# A nanobody along the edge of a phosphoesterase

A glutamate sits on a strand of this Actinomycetota phosphoesterase, offering a binder both a negative charge and a stretch of backbone to pair with. Beside it lies a hydrophobic patch, and beyond that a loop and the end of a helix. Every structure and outcome here comes from a structural model: plausible, but never checked by measurement.

The target is: MRIGVISDTHVKTEEDLDRLTEIVHCHFKEINIILHSGDMVDLRVLEVLKDVAKTVAVRGNMDFPDTKKVLPEKIVVEVGGCKIGMMHGWGSPVDLPQRVRREFSDVDCIVFGHSHSFYNQVIDNVLLFNPGSAMDRAFTGQNSLGFLDIDESTDKNCGSISGKIVKI

The starting nanobody is: QVQLQESGGGLVQPGGSLRLSCTASESISSLDVIGWYRQISGKERELVARINIPTSHTDYSDSVKGRFTITRDNTKNTVYLQMNSLKRGDTAVYYCNALRFVGGKLYDIWGQGTQVTVSS

Computed backbone of the complex, before any changes:
């Protein structure tokens, strides 16, 4: 099982949407599901992603009111026996992974965003994964997206989950 | 849960055609993705073709583009794989696969497979 992970797309213009479409078609091939961890901010981001795979998303701080109406603040999904929490995150990037870690129990992985900085580390036996920002123009020198690869165990439990950051 | 049944496999000569069918036990409109994988002997299972059900977008592997066509018939809960210009390298077990996201869980559903043999 391979999951496409994207965040902080901040699409506002037609040019932004065209660039997102190019990025997604180039990088999200043969994936089973897409996770978007917030700050789209245009709902048409969901349409682009849904053309590629089933898409599950959460709202971010900068999402438009109409986007916020249709997206939850946090969710837990199960893929290949692994439980994956997702939320955007909040406040200072300092300690953000630790703060986000405390928002979930009984999960194998947590996907978040907000800081525009990619993160791929284990905290208290849970993989913390931030794909970075796919399209940030202001604060990161490196755009990125990610993958989560799941090997289901023979007993249908979470065998393993590992993250990969792809610089774009 | 949804069950998938393949049919239409068999023996065919190079350059020939074959149509596979995959029938779902529930409406295919309730699925997120349905399509075909194949396993060539001694290799890992690989994507052949799939349909994104909500959007009707289709994906094909590079090795089958222009030769294979995936279609659906919602009234029969069936997905077809039309395989034209068959090559010996297309010999494999072909599996129907579906993805269904419901209740926060992604269900990965497989048929039992059907053998396709391309041989002169």
């Amino acid at each position: 099982m391979r999951i496409g992970v994207i965040s902080d797309t901040h699409v506002k213009t037609e040019e932004d949407l065209d660039r997102l479409t190019e990025i997604v078609h180039c990088h999200f091939k043969e994936i089973n599901i897409i996770l978007h961890s917030g700050d789209m901010v245009d709902l048409r981001v969901l349409e682009v992603l849904k053309d590629v795979a089933k898409t599950v998303a959460v709202r971010g701080n900068m999402d438009f009111p109409d986007t916020k109406k249709v997206l939850p603040e946090k969710i837990v999904v199960e893929v290949g026996g692994c439980k994956i929490g997702m939320m955007h995150g909040w406040g200072s990037p300092v300690d953000l992974p630790q703060r986000v870690r405390r928002e979930f129990s009984d999960v194998d992985c947590i996907v978040f965003g907000h800081s525009h900085s990619f993160y791929n580390q284990v905290i208290d036996n849970v993989l913390l994964f931030n794909p970075g920002s796919a399209m940030d123009r202001a604060f990161t020198g490196q755009n990125s997206l990610g993958f989560l690869d799941i090997d289901e165990s023979t007993d249908k439990n979470c065998g393993s989950i590992s993250g990969k950051i792809v610089k774009i | 849960q949804v069950q998938l049944q393949e049919s239409g496999g068999g023996l065919v000569q190079p350059g020939g055609s074959l149509r596979l069918s995959c029938t779902a036990s529930e409406s295919i409109s309730s699925l997120d993705v349905i399509g075909w994988y194949r396993q060539i002997s001694g290799k890992e299972r690989e994507l052949v073709a799939r349909i994104n059900i909500p959007t009707s977008h289709t994906d094909y592997s590079d090795s089958v583009k222009g030769r294979f066509t995936i279609t659906r018939d919602n009234t029969k809960n069936t997905v077809y794989l039309q395989m034209n210009s068959l090559k010996r390298g297309d010999t494999a077990v072909y599996y129907c696969n579906a993805l269904r996201f419901v209740g926060g869980k992604l269900y990965d559903i497989w048929g039992q497979g059907t053998q396709v043999t391309v041989s002169s």

Numbering runs sequentially along each chain, with no antibody scheme. The nanobody's CDR3 lies against that glutamate, E78, and the patch around the target's I33, while CDR2 meets the helix at K50 and D51. Each trial mutates the best design so far, the incumbent.

## The helix end and the strand

Does T55W, in the binder's CDR2, impair predicted binding? Yes, severely. The threonine only grazes the target's K50 and D51. The tryptophan instead lies against the target's own T55, V56 and I75, with the nanobody docked differently, which suggests that the original pose cannot house so large a ring.

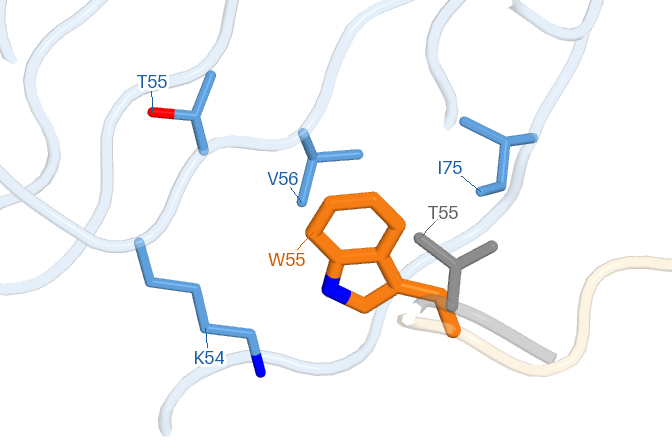
T55W near target K54, T55, V56 and I75, with the old binder laid onto the new pose; the old side chain is gray, the new one orange and target residues blue. Here and below, any dashes link polar atoms that lie close in one sampled model; the description keeps to bonds found in a majority of the models.

Is the CDR3 variant K105N predicted to bind worse than the incumbent? Yes, far worse. The lysine rests against the target's E78 and forms a salt bridge with it, whereas the variant finds no reliable pose. Asparagine is shorter and neutral, so it probably cannot replace either interaction.

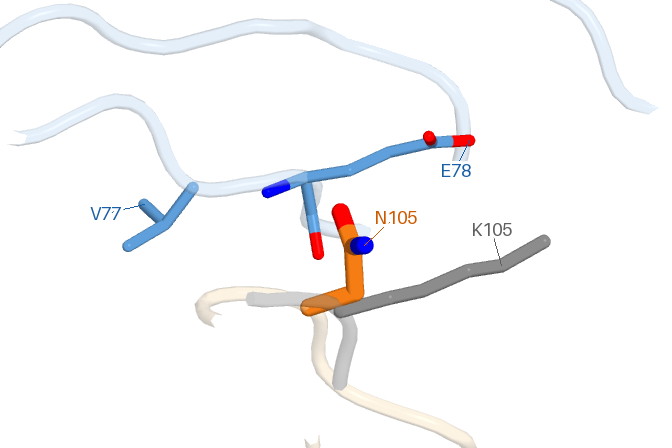
K105N near target V77 and E78, with the variant laid onto the earlier pose.

What does T55D do to predicted binding strength? It falls steeply. The threonine's light touch on the helix gives way to no dependable docking at all. A likely cause is repulsion between the new carboxylate and the target's D51.

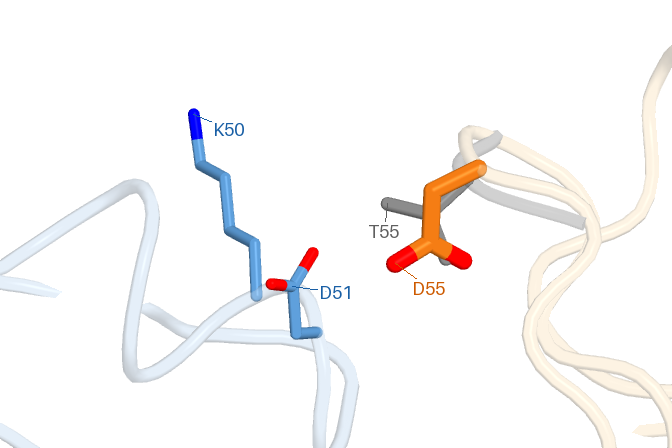
T55D near target K50 and D51, with the variant laid onto the earlier pose.

Does K105H weaken modelled binding? Yes, greatly. Histidine still touches the target's E78 and hydrogen bonds to it, but the salt bridge is gone. Since histidine is mostly uncharged at neutral pH, this result and K105N both point to the value of a positive charge here.

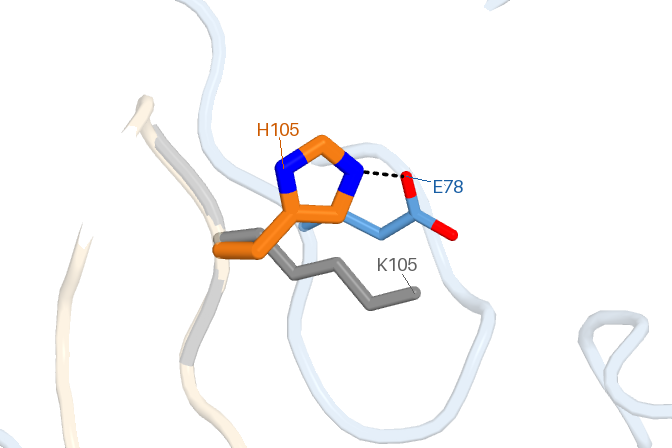
K105H beside target E78.

## The hydrophobic patch and the neighboring loop

Is a variant with H57G, F101I and L106T expected to bind worse? Yes, much worse, with no credible pose. In the incumbent, H57 leans on the target's D51 and F101 covers I33, K54, V56 and V77. L106 nestles among M1, N32, I33 and V79 while its backbone pairs with E78. All three replacements are smaller, so lost packing is a plausible cause, though the blame cannot be divided.

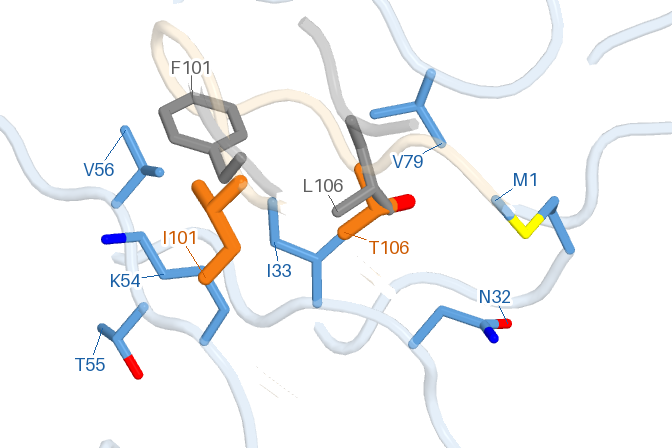
L106T and F101I near target M1, N32, I33, K54, T55, V56 and V79, with the variant laid onto the earlier pose.

How do R50F and L99V together affect predicted binding? It drops sharply, and the model cannot place the variant. R50 in CDR2 had hydrogen bonded to the backbone of the target's I31, which phenylalanine cannot do. L99 in CDR3 had touched N32, which the shorter valine may not reach. Either loss could matter.

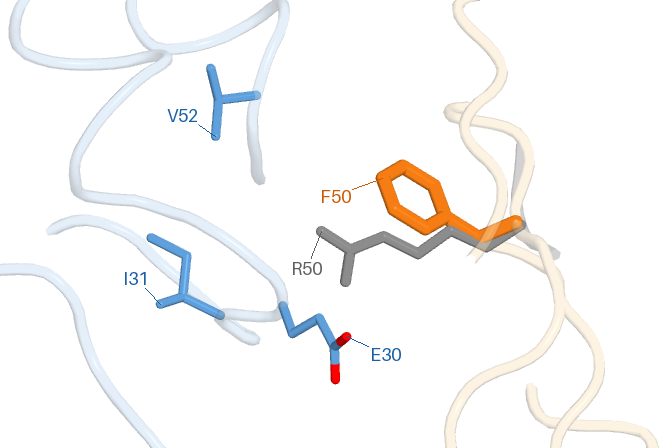
R50F near target E30, I31 and V52, with the variant laid onto the earlier pose.

Does L99N impair predicted binding? No, it improves it, and this variant becomes the incumbent. Leucine merely rests against the target's N32, while asparagine hydrogen bonds to it. The two side chains are similar in size, so the gain probably comes from giving a polar residue a polar partner.

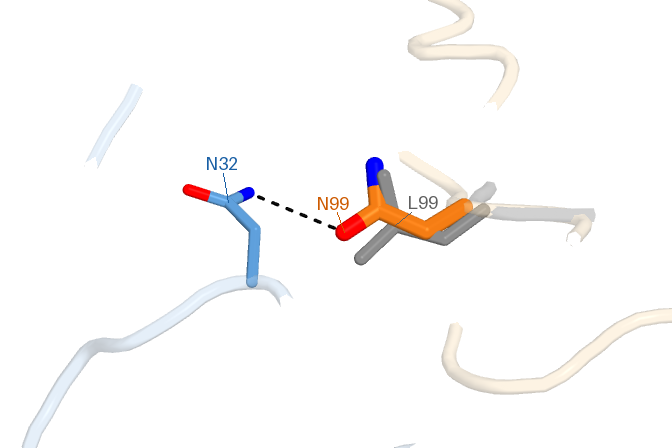
L99N beside target N32.

## Around D51 and N32

Is T55K worse than the new incumbent in the model? Yes, it is worse. In the L99N design, the binder's T55 hydrogen bonds to the target's D51. Lysine gives up that bond, lies against D51 and reaches E47 for a salt bridge, while the binder's H57 loses touch with D51. The new charge pair apparently does not repay the close contacts it displaces.

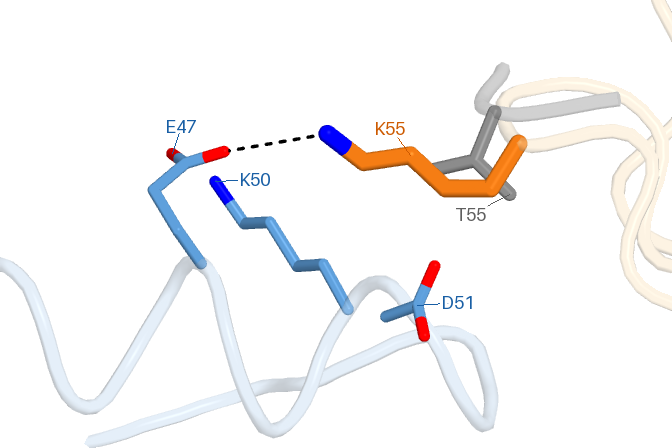
T55K near target E47, K50 and D51.

What is the predicted effect of N99K, F101W and D108Y? Binding weakens dramatically, and no convincing pose remains. Before, N99 bonded to the target's N32, F101 covered the hydrophobic patch, and D108 touched M1 while sitting near the like-charged E152. Every replacement is larger, so crowding is possible, but no single mutation can be blamed.

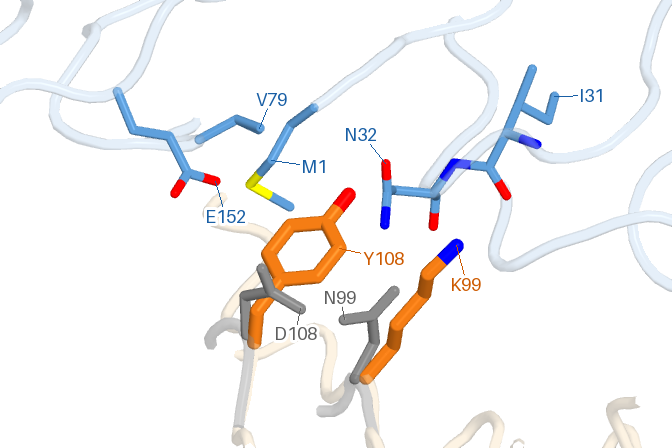
D108Y and N99K near target M1, I31, N32, V79 and E152, with the variant laid onto the earlier pose.

Do T55S and S56G harm modelled binding? No, they improve it, and both join L99N in the incumbent. Where threonine bonded to the target's D51, serine sits against that residue and bonds to its backbone. The binder's R50 also gains contact with E30. Position 56 has no lasting contact before or after. A smaller side chain and a flexible glycine may let CDR2 settle against the helix, but the credit belongs to the pair.

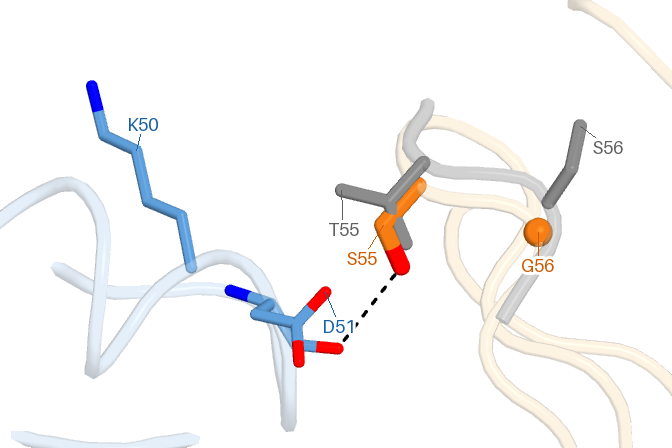
T55S and S56G near target K50 and D51.

Is N99Q predicted to bind worse than the incumbent? Yes, far worse. Glutamine keeps a hydrogen bond to the target's N32 and also presses against it, while the binder's L106 loses its contact there. The extra methylene may disturb the fit, although these modest changes do not fully explain so large a drop.

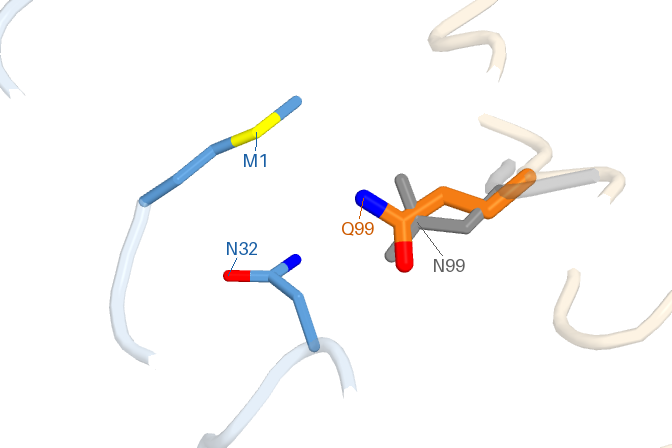
N99Q near target M1 and N32.

What happens to expected binding with S55W and K105N? It falls heavily, and the variant has no trustworthy pose. The mutations remove the serine's bond to the backbone of the target's D51 and the lysine's salt bridge to E78. Both replacements did badly alone in the starting design, and the improved background does not rescue the pair.

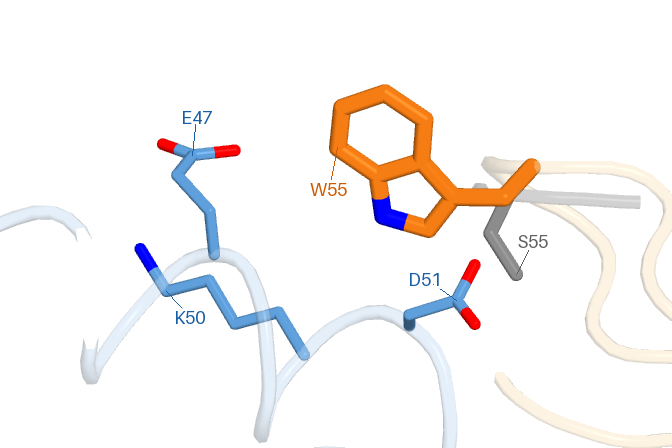
S55W near target E47, K50 and D51, with the variant laid onto the earlier pose.

Do N52F, G104W and L106S impair predicted binding? Yes, severely, leaving the docking unresolved. In the incumbent, N52 in CDR2 bonds to the backbone of the target's K50 and D51, while G104 and L106 pair with the backbone of E78. Phenylalanine cannot make the asparagine's bonds, tryptophan may crowd the strand, and serine offers little to the hydrophobic patch. Any of these could contribute.

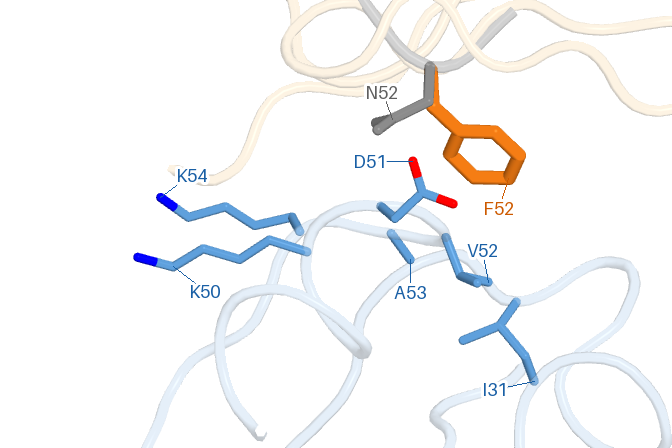
N52F near target I31, K50, D51, V52, A53 and K54, with the variant laid onto the earlier pose.

## The corner at M1 and E152

Is a variant with V33A, R100L and D108N computed to bind worse? No, it is better, and all three mutations carry forward. The binder's positions 33, in CDR1, and 100, in CDR3, make no persistent target contact in either form. N108 keeps the aspartate's contact with the target's M1 and turns a like-charge encounter with E152 into a hydrogen bond. The binder's N52 also gains contact with V52. Relieving repulsion is an appealing explanation, but D108N is never tested alone.

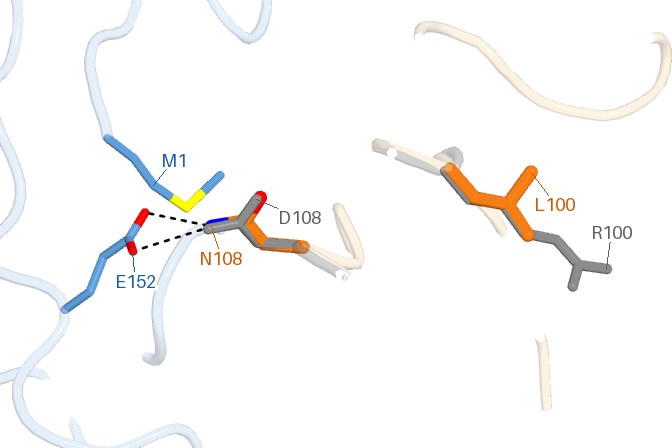
D108N and R100L, with target M1 and E152.

## The helix backbone and the CDR3 contacts

How do N52Y, N99H and K105I change predicted binding strength? It decreases greatly. The original residues engaged the target's helix end, N32 and E78 respectively, and none of the replacements holds a steady contact. The pose shifts, pulling the binder's framework residue L47 off E30 and S55 off D51. Changing three polar anchors at once probably leaves too little to hold the nanobody in place.

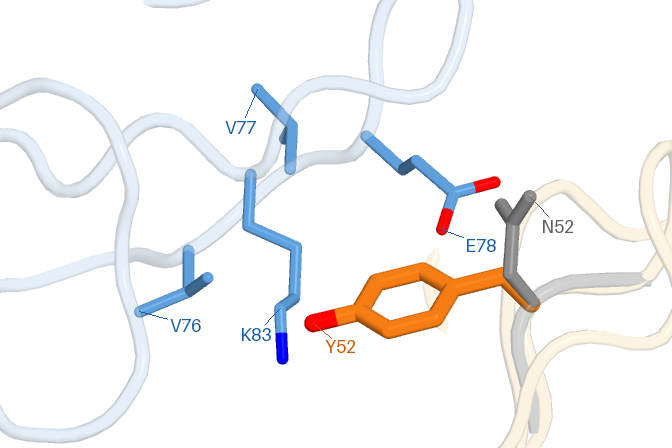
N52Y with target V76, V77, E78 and K83, with the old binder laid onto the new pose.

Do N52M and S55K weaken modelled binding? Yes, by a wide margin. Methionine touches the target's V52 and A53, and lysine forms salt bridges with E47 and D51, but the hydrogen bonds to the backbone of K50 and D51 disappear. Helix ends often expose backbone groups to short polar side chains, and the new contacts seem a poor substitute.

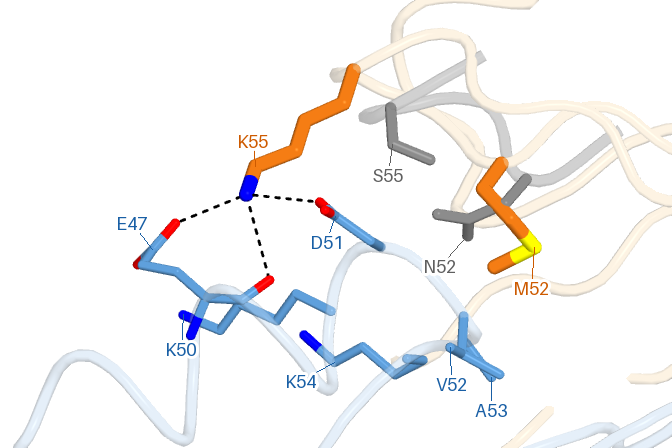
N52M and S55K near target E47, K50, D51, V52, A53 and K54.

Is a variant with H57N, F101I and G104P predicted to be worse? Yes, far worse, with no settled pose. H57 had leaned on the target's D51, F101 had spanned the patch, and G104 had paired with E78. Isoleucine covers less surface than phenylalanine, and proline constrains the loop and lacks a backbone NH, though their separate effects are unknown.

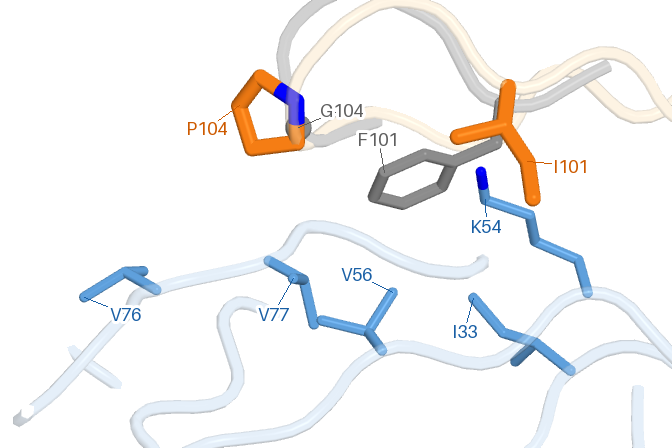
F101I and G104P near target I33, K54, V56, V76 and V77, with the variant laid onto the earlier pose.

## What this surface asks of a binder

The best design carries V33A, T55S, S56G, L99N, R100L and D108N. It is predicted to bind far better than the start, with a confidently modelled interface.

Its sequence is: QVQLQESGGGLVQPGGSLRLSCTASESISSLDAIGWYRQISGKERELVARINIPSGHTDYSDSVKGRFTITRDNTKNTVYLQMNSLKRGDTAVYYCNANLFVGGKLYNIWGQGTQVTVSS

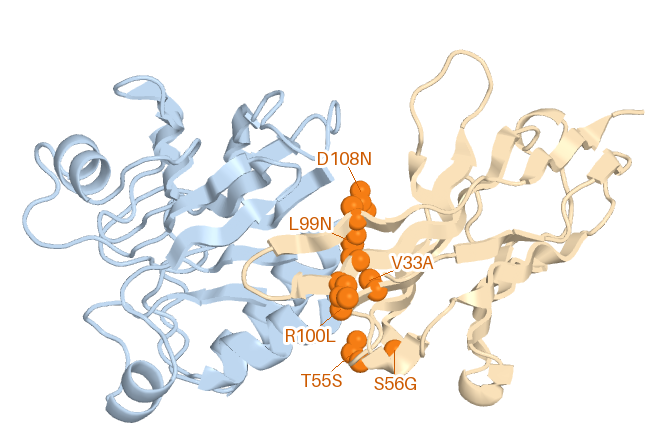
The final complex, with the target pale blue, the binder pale orange and side chains that differ from the start as orange spheres.

In CDR3, the predictions favor a positive lysine at 105 facing the target's E78, flanked by G104 and L106, which pair with that residue's backbone. F101 and L106 supply hydrophobic cover around the target's I33, though the evidence for keeping them and G104 comes only from combined mutations. Position 99 does best with asparagine, polar and apparently the right length for the target's N32. A neutral amide at 108 seems to suit E152.

In CDR2, the predictions favor short hydrogen-bonding side chains against the helix backbone: asparagine at 52 and serine at 55, with glycine at 56. H57 adds contact with the target's D51, and outside CDR2 the binder's L47 and D32 touch E30 and K54.

They disfavor bulky, long or acidic residues at binder position 55, losing the charge at 105, and lengthening the amide at 99. On this surface, a new salt bridge appears to be a poor trade for a snug hydrogen bond.